Nanobody mutations against a cytochrome c biogenesis protein

The target is a cytochrome c biogenesis protein from Betaproteobacteria.

Target sequence: MLIVYTTVGDEAAAKRLAETVIRAQLAACAQISRIESLYLWAGDMQQTPEWRIAFKTTEACYDAITTVLKADHPYELPQIIAVPVCAAHPEYALWVDSKSIAPTKQGAAHRA

Starting nanobody, numbered sequentially from its first residue: EVQLVESGGGLVQAGGSLRLSCVASGITLSKPVPAWYRQPPGNERDWVATIIADMTNYADSVKGRFTVSRDNAKNTLYLQMNSLEPEDTATYYCWDSKSMIWGQGTLVTVSS

Predicted starting complex, target first:
Amino acid sequence: MLIVYTTVGDEAAAKRLAETVIRAQLAACAQISRIESLYLWAGDMQQTPEWRIAFKTTEACYDAITTVLKADHPYELPQIIAVPVCAAHPEYALWVDSKSIAPTKQGAAHRA
Amino acid sequence: EVQLVESGGGLVQAGGSLRLSCVASGITLSKPVPAWYRQPPGNERDWVATIIADMTNYADSVKGRFTVSRDNAKNTLYLQMNSLEPEDTATYYCWDSKSMIWGQGTLVTVSS
Repeated sequence: MLIVYTTVGDEAAAKRLAETVIRAQLAACAQISRIESLYLWAGDMQQTPEWRIAFKTTEACYDAITTVLKADHPYELPQIIAVPVCAAHPEYALWVDSKSIAPTKQGAAHRA
Repeated sequence: EVQLVESGGGLVQAGGSLRLSCVASGITLSKPVPAWYRQPPGNERDWVATIIADMTNYADSVKGRFTVSRDNAKNTLYLQMNSLEPEDTATYYCWDSKSMIWGQGTLVTVSS
């Protein structure tokens, strides 16, 4: 079980990316929260309200999720990171697995 | 105006084949995450198949029988349905992640 994070600057973009990943069957759940980000950029302290999305998914879906996020992300350098889940309630983990369906590359898997 | 128009549905006997088409206008299908869904009579919409870049994914119930593809020159999404069963009876919809819209649907009826 894996949690994949990304961050966007507005709620509408967060909801659209979340819906895209969920409807593509790449994650069971997308949790959206308001955050404040502090970082240095060009020597100046930045303090920016943002929206973080946490996708509950599997390792097998990570590459597909990053493909979707990179294609539709509003940022030039999007945050896309993953954290392994070391323990989860078994029924929840089974649900996440059942809803996270890893795609295969066209033509690679069915070549004879 | 963004539109998705499904076609190719009809009545077919069990074991038969159909090819569905979804023609898009006002958007380019090459970048979004296009998908097929189906709604059996009296039930909710169920996911069928998705294309993500050069990857594809299928619901377990259709895997090995259905093939999703797209023709970027024609801006068209296809669903080749083989070995049809009565349980495949549904209205089939295409969906686009960028516009987050559905087509009008095309009815497939599989007689036993």

The structures and the binding outcomes described here are all computed; none has been measured.

1. Step 1 makes M55W in CDR2 and M100F in CDR3 on the starting design, which is the first template. Predicted affinity decreases, so the template stays as it is. M55 lies against the target's A64, P103, T104 and K105; W55 keeps these and adds D63 and T67. F100 holds the same two helix residues as M100, R16 and E19. The contacts therefore don't explain the loss, and the pair doesn't show which mutation causes it.

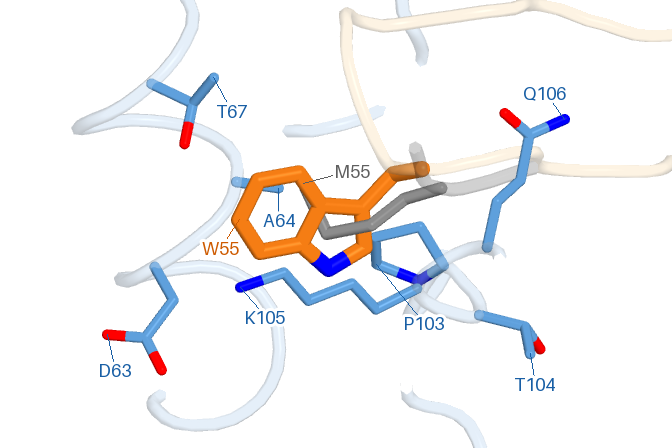
Close-up of M55W, with the old side chain in gray, the new one in orange and target residues, including A64, P103 and K105, in blue. These views use one predicted model apiece and draw its polar contacts as dashes; the text goes by what most predictions agree on, which may be fewer bonds.

2. Step 2 combines T56S and Y58H in CDR2 with S97A in CDR3. The modelled interaction is essentially unchanged, and the template is kept. S56 preserves the backbone-to-backbone H-bond with the target's T104 and adds an H-bond to Q106. Residue 58 has only marginal contact with I101 either way, and A97 still touches T20. N57 trades its packing on I101 for an H-bond to the backbone of A24. Serine probably passes at 56 because it keeps threonine's hydroxyl.

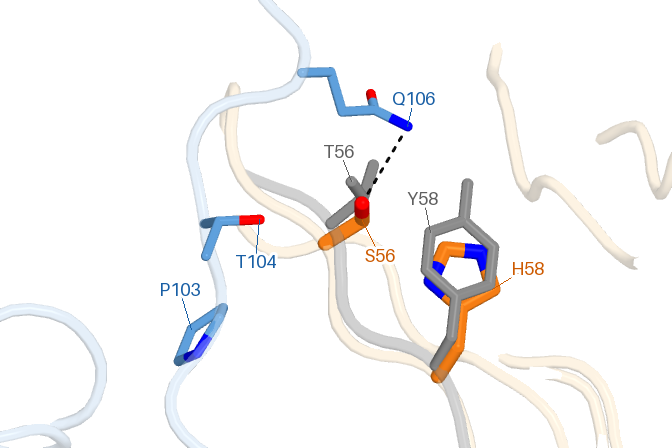
Close-up of T56S and Y58H, with target residues P103, T104 and Q106.

3. Step 3 brings in V33Y in CDR1, T56A in CDR2 and W95R in CDR3. Predicted affinity decreases sharply, and the template stands. In the template, V33 sits on T20 and V68, T56 is bonded to T104 and rests on Q106, and W95 covers R23. The model finds no reliable placement for the mutant, so its new contacts can't be read. One likely contributor is R95, which would put a positive charge near the target's own R23, but the three mutations aren't separated.

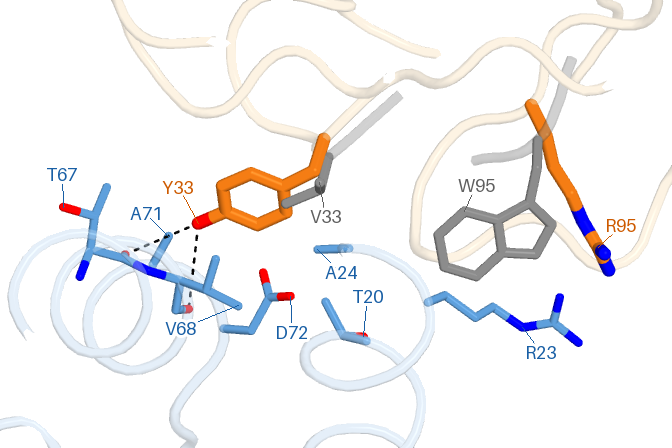
Close-up of V33Y and W95R, with target residues including T20, R23 and V68.

4. Step 4 is a single mutation in CDR1, P34G. The modelled interaction gets much stronger, and G34 enters the template. Neither P34 nor G34 has a lasting contact with the target, so the effect must be indirect. Elsewhere, W95 gains packing on E19 while I52 loses T67, a small exchange for so large a change. Glycine is far more flexible than proline, so the loop may settle better, though the contacts can't confirm this.

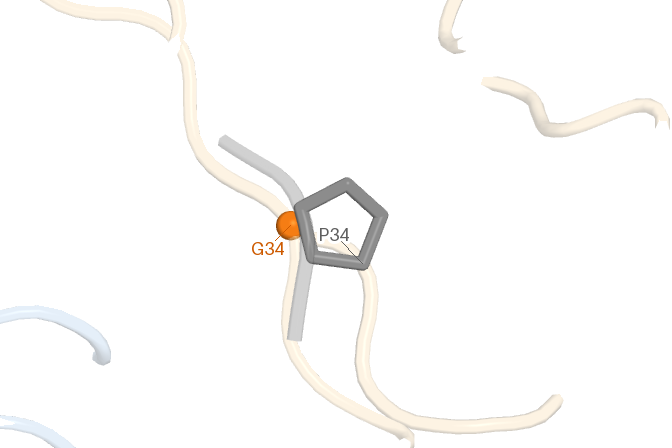
Close-up of P34G, where no target residue is close enough to be drawn.

5. Step 5 changes two neighbours in CDR2, I51T and I52Y. Predicted affinity decreases, and the template remains the P34G design. I51 only grazes Q106, and T51 loses even that. Y52 reaches further than I52, touching V68 and P103 as well as L26. Meanwhile P32 loses A71, and M55 loses T104 and K105. The larger tyrosine may gain its contacts at its neighbours' expense, although I51T could also contribute.

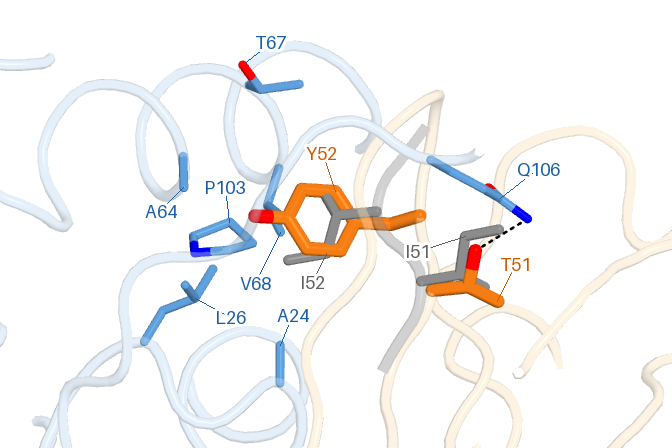
Close-up of I52Y and I51T, with target residues including L26, V68, P103 and Q106.

6. Step 6 pairs T50I in CDR2 with S97A in CDR3. The modelled interaction holds level, and the template doesn't change. T50 rests on the target's A24; I50 does too, and extends to Q25. A97 keeps the contact with T20 that S97 makes. The surface around A24 seems to accept a nonpolar side chain here, but the added contact brings no predicted benefit.

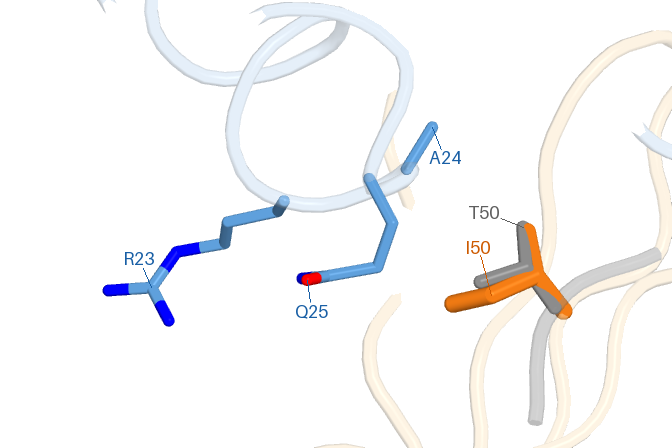
Close-up of T50I, with target residues R23, A24 and Q25.

7. Step 7 tests S97I alone, in CDR3. Predicted affinity decreases by a large margin, and S97 stays in the template. I97 still touches T20, but contacts around it shift: V33 leaves T20, M55 leaves T67 and W95 leaves E19, while I52 gains T67. Isoleucine is bulkier than serine, and the likely reading is that it disturbs neighbours that were already well placed.

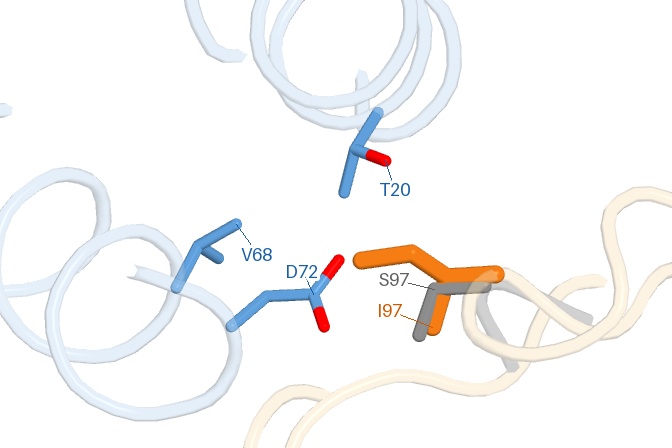
Close-up of S97I, with target residues T20, V68 and D72.

8. Step 8 places a different side chain at the same position, S97Y. The modelled interaction gets weaker, though not as severely as with isoleucine, and the template is retained. Y97 keeps T20 and adds D72, and I52 picks up T67. No contact is listed as lost, so the contacts alone don't account for the result. Size is again a plausible cause, since tyrosine is much larger than serine.

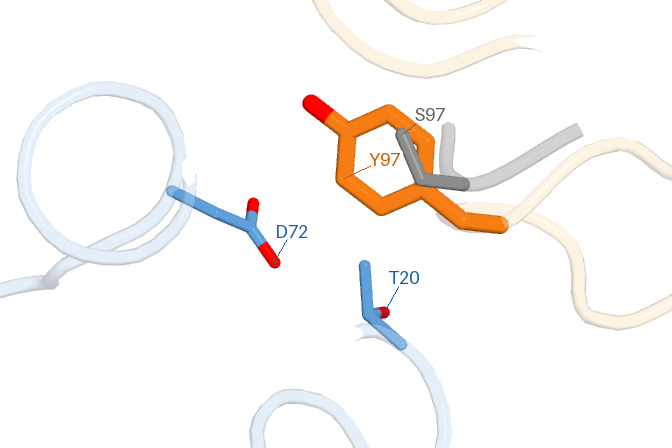
Close-up of S97Y, with target residues T20 and D72.

9. Step 9 is D54F, in CDR2. Predicted affinity decreases, and D54 is kept. D54 packs on the target's K105 and shares a backbone-to-backbone H-bond with Q106. F54 retains the H-bond but loses K105. The probable reason is charge: aspartate is negative and suits a positive lysine, whereas phenylalanine is neutral.

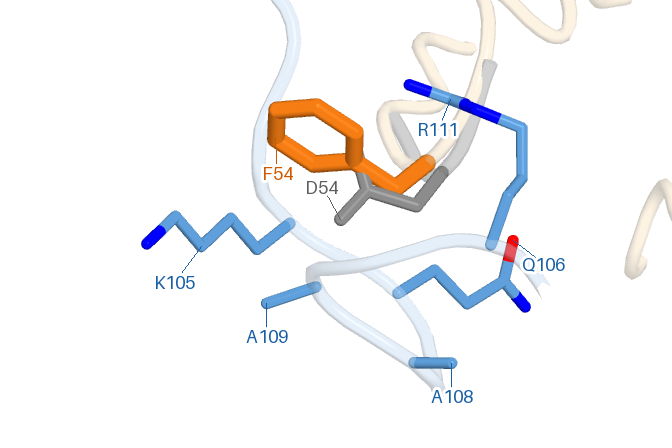
Close-up of D54F, with target residues including K105 and Q106.

10. Step 10 joins D54S in CDR2 to S97H in CDR3. The modelled interaction weakens, leaving the template in place. S54 has only loose contact with T104, K105 and Q106, without the firm hold of D54. H97 keeps T20 and forms an H-bond to D72, K98 also packs on D72, and P32 and I52 both gain T67. These gains don't offset the loss. Removing the negative charge beside K105 is a likely part of it, but S97H can't be ruled out.

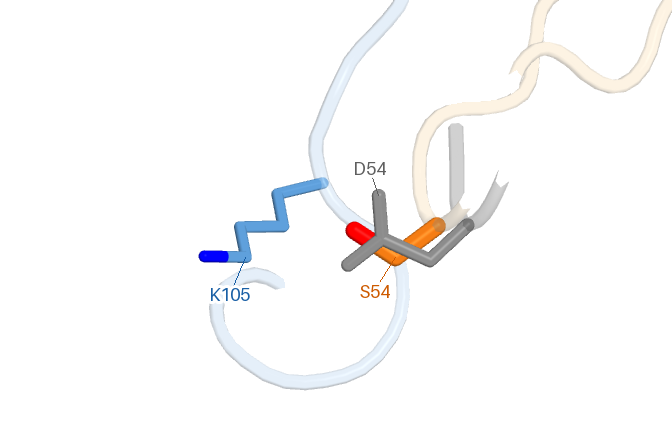
Close-up of D54S, with target residue K105.

11. Step 11 pairs M55L in CDR2 with M100F in CDR3. Predicted affinity is about level, and the template carries on unaltered. L55 keeps A64, P103, T104 and K105 but gives up T67, and F100 matches M100 on R16 and E19. W95 loses E19 and S97 loses T20. Leucine and phenylalanine are both nonpolar like methionine, which may be why the exchange is tolerated.

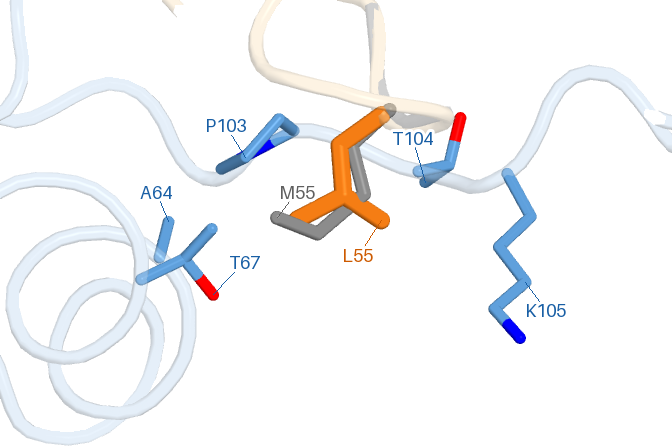
Close-up of M55L, with target residues A64, T67, P103, T104 and K105.

12. Step 12 introduces T50R and T56N in CDR2 and W95N in CDR3. The modelled interaction gets far weaker, and the template is unaffected. T50 had packed on A24, T56 had its backbone bond to T104 and its contact with Q106, and W95 had covered E19, T20 and R23. The mutant again has no dependable modelled placement. Asparagine lacks tryptophan's broad aromatic surface, a probable cost at 95, but the share of each mutation is unknown.

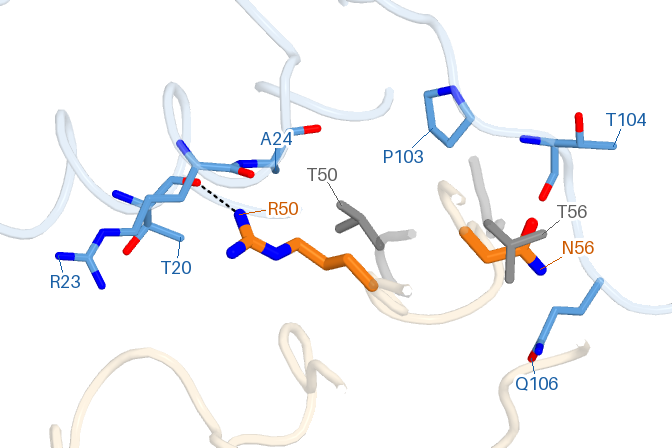
Close-up of T50R and T56N, with target residues including A24, T104 and Q106.

13. Step 13 returns to CDR3 with S97V. Predicted affinity decreases greatly, so serine remains in the template. V97 still meets T20, yet V33 loses its own contact with T20 and M55 loses T67, both of which also happen with isoleucine. Valine is smaller than isoleucine but still bulkier than serine, so this position appears to have little room for added size.

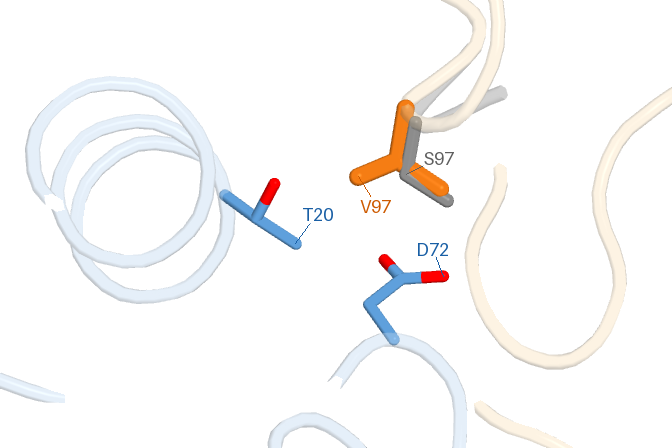
Close-up of S97V, with target residues T20 and D72.

14. Step 14 makes A35G, next to G34 at the end of CDR1. The modelled interaction stays about the same, and A35 is retained. Neither side chain has a lasting contact with the target. I52 gains V68 and W95 loses E19, a modest exchange in keeping with the flat outcome. A second glycine here doesn't repeat the effect of P34G.

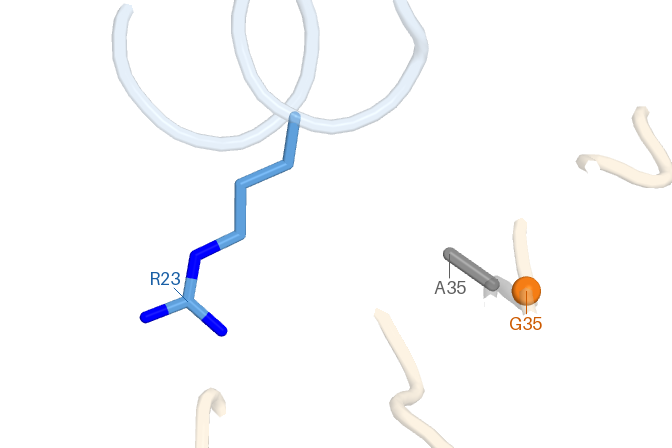
Close-up of A35G, with target residue R23.

15. Step 15 combines P32I in CDR1 with M55W in CDR2. Predicted affinity increases, and both mutations join the template. P32 touches only A71, while I32 covers V68 and A71. W55 adds D63 and keeps A64, P103, T104 and K105, though it loses T67. More nonpolar surface over this helix and loop is a reasonable explanation. M55W was also part of the weaker pair in step 1, so its own contribution is unclear.

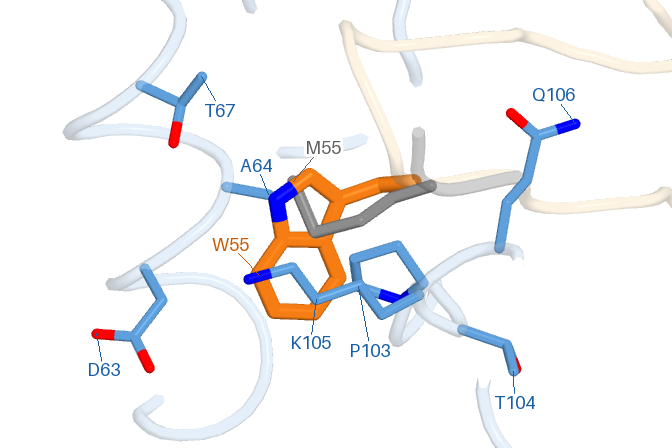
Close-up of M55W, with target residues including D63, A64, P103 and K105.

16. Step 16 changes K31P in CDR1 together with I52T and A53G in CDR2. The modelled interaction gets stronger again, and all three mutations are carried forward. Residue 31 has no lasting target contact before or after, and residue 53 only brushes T67. I52 packs on A24 and L26, whereas T52 touches the area lightly. N57 gains an H-bond to the backbone of Q25, while V33 loses V68 and Y37 loses its H-bond to Q25. The contacts don't explain the gain, and no one mutation can be credited.

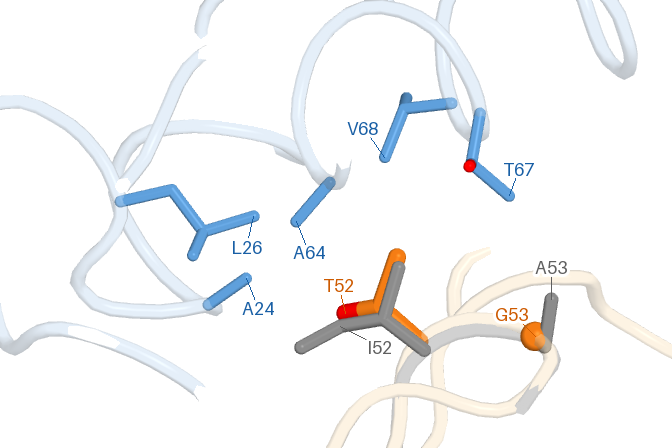
Close-up of I52T and A53G, with target residues A24, L26, A64, T67 and V68.

17. Step 17 puts T52I and W55L in CDR2 and M100G in CDR3. Predicted affinity drops steeply, and the template is left alone. I52 packs on L26 and T67, but L55 loses D63 and A64, and G100 barely reaches E19 where M100 covers R16 and E19. D54 also loses its backbone bond to Q106. Glycine has no side chain to cover the helix, a likely cost, though the three effects can't be separated.

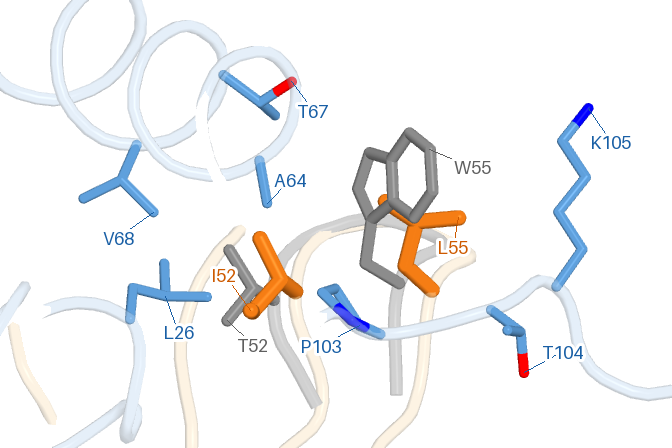
Close-up of W55L and T52I, with target residues including L26, T67, P103 and K105.

18. Step 18 alters I32V and G34V in CDR1 and G53A in CDR2. The modelled interaction becomes much weaker, and the template holds. V32 keeps A71 but loses T67 and V68, perhaps because valine is shorter than isoleucine. V33 gains A24 and V68, while W55 swaps D63 and T104 for L26, and D54 loses K105. Residue 34 still has no lasting contact, and the fault can't be assigned to one position.

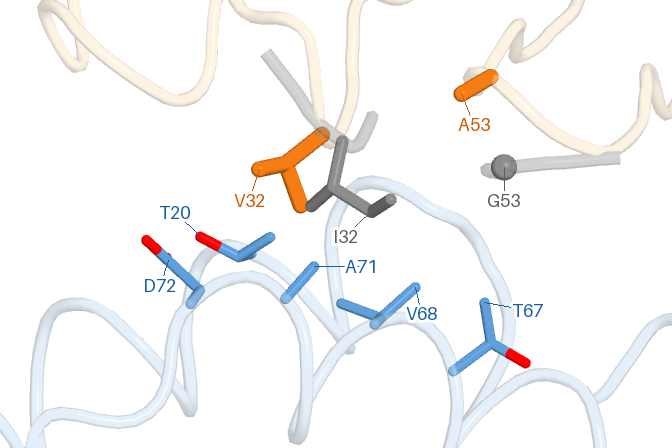
Close-up of I32V and G53A, with target residues including T67, V68 and A71.

19. Step 19 enlarges two CDR2 positions, G53Y and Y58W. Predicted affinity decreases, and neither mutation is adopted. Y53 packs on T67, which G53 only brushes, and W58 packs on T104, where Y58 had just a faint contact with I101. Both side chains gain contact without a predicted benefit. Added bulk may strain this part of the loop, but the contacts don't show it.

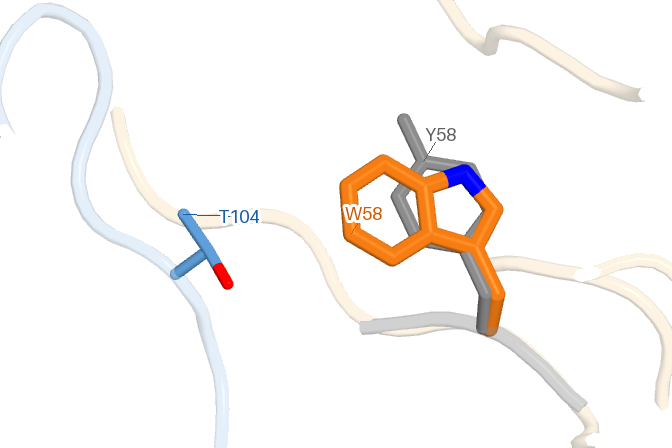
Close-up of Y58W, with target residue T104.

The best design overall is the template from step 16, which carries K31P, P32I, P34G, I52T, A53G and M55W. Its predicted affinity is far above that of the starting nanobody.

Final nanobody: EVQLVESGGGLVQAGGSLRLSCVASGITLSPIVGAWYRQPPGNERDWVATITGDWTNYADSVKGRFTVSRDNAKNTLYLQMNSLEPEDTATYYCWDSKSMIWGQGTLVTVSS

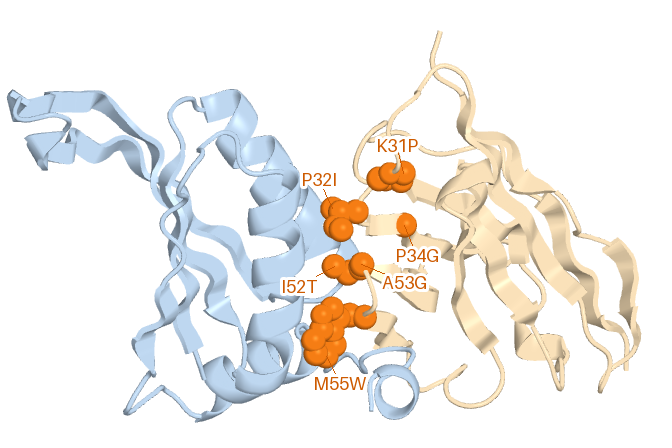
The whole final complex, with the target in pale blue, the binder in pale orange and the side chains that differ from the start as orange spheres.

What this target wants from a binder

The predictions favor a nonpolar patch over the target's helices, flanked by a few polar anchors. In CDR1, isoleucine at 32 covers T67, V68 and A71, and valine at 33 meets T20. In CDR2, a large nonpolar side chain at 55 spans A64, P103, T104 and K105. Tryptophan is in the best design, although its record is mixed. In CDR3, W95 covers E19, T20 and R23, and a sizeable nonpolar side chain at 100 covers R16 and E19; methionine and phenylalanine both appear workable.

The polar anchors lie mostly in CDR2. Aspartate at 54 suits K105, and both replacements tried there accompany weaker predictions. Position 56 appears to want a small hydroxyl side chain beside T104 and Q106, and N57 bonds to the target's backbone.

Position 97 gives the clearest warning: serine or alanine fits, while isoleucine, valine and tyrosine each lower predicted affinity on their own. Arginine or asparagine at 95, and arginine at 50, occur only in combinations with large predicted losses, so they are best avoided, with that doubt noted. Glycine at 34 is the clearest single gain, despite making no contact itself. Glycine at 53 also appears in the best design, and larger residues there show no benefit. For this target, the predictions reward a well-settled loop as much as added contacts.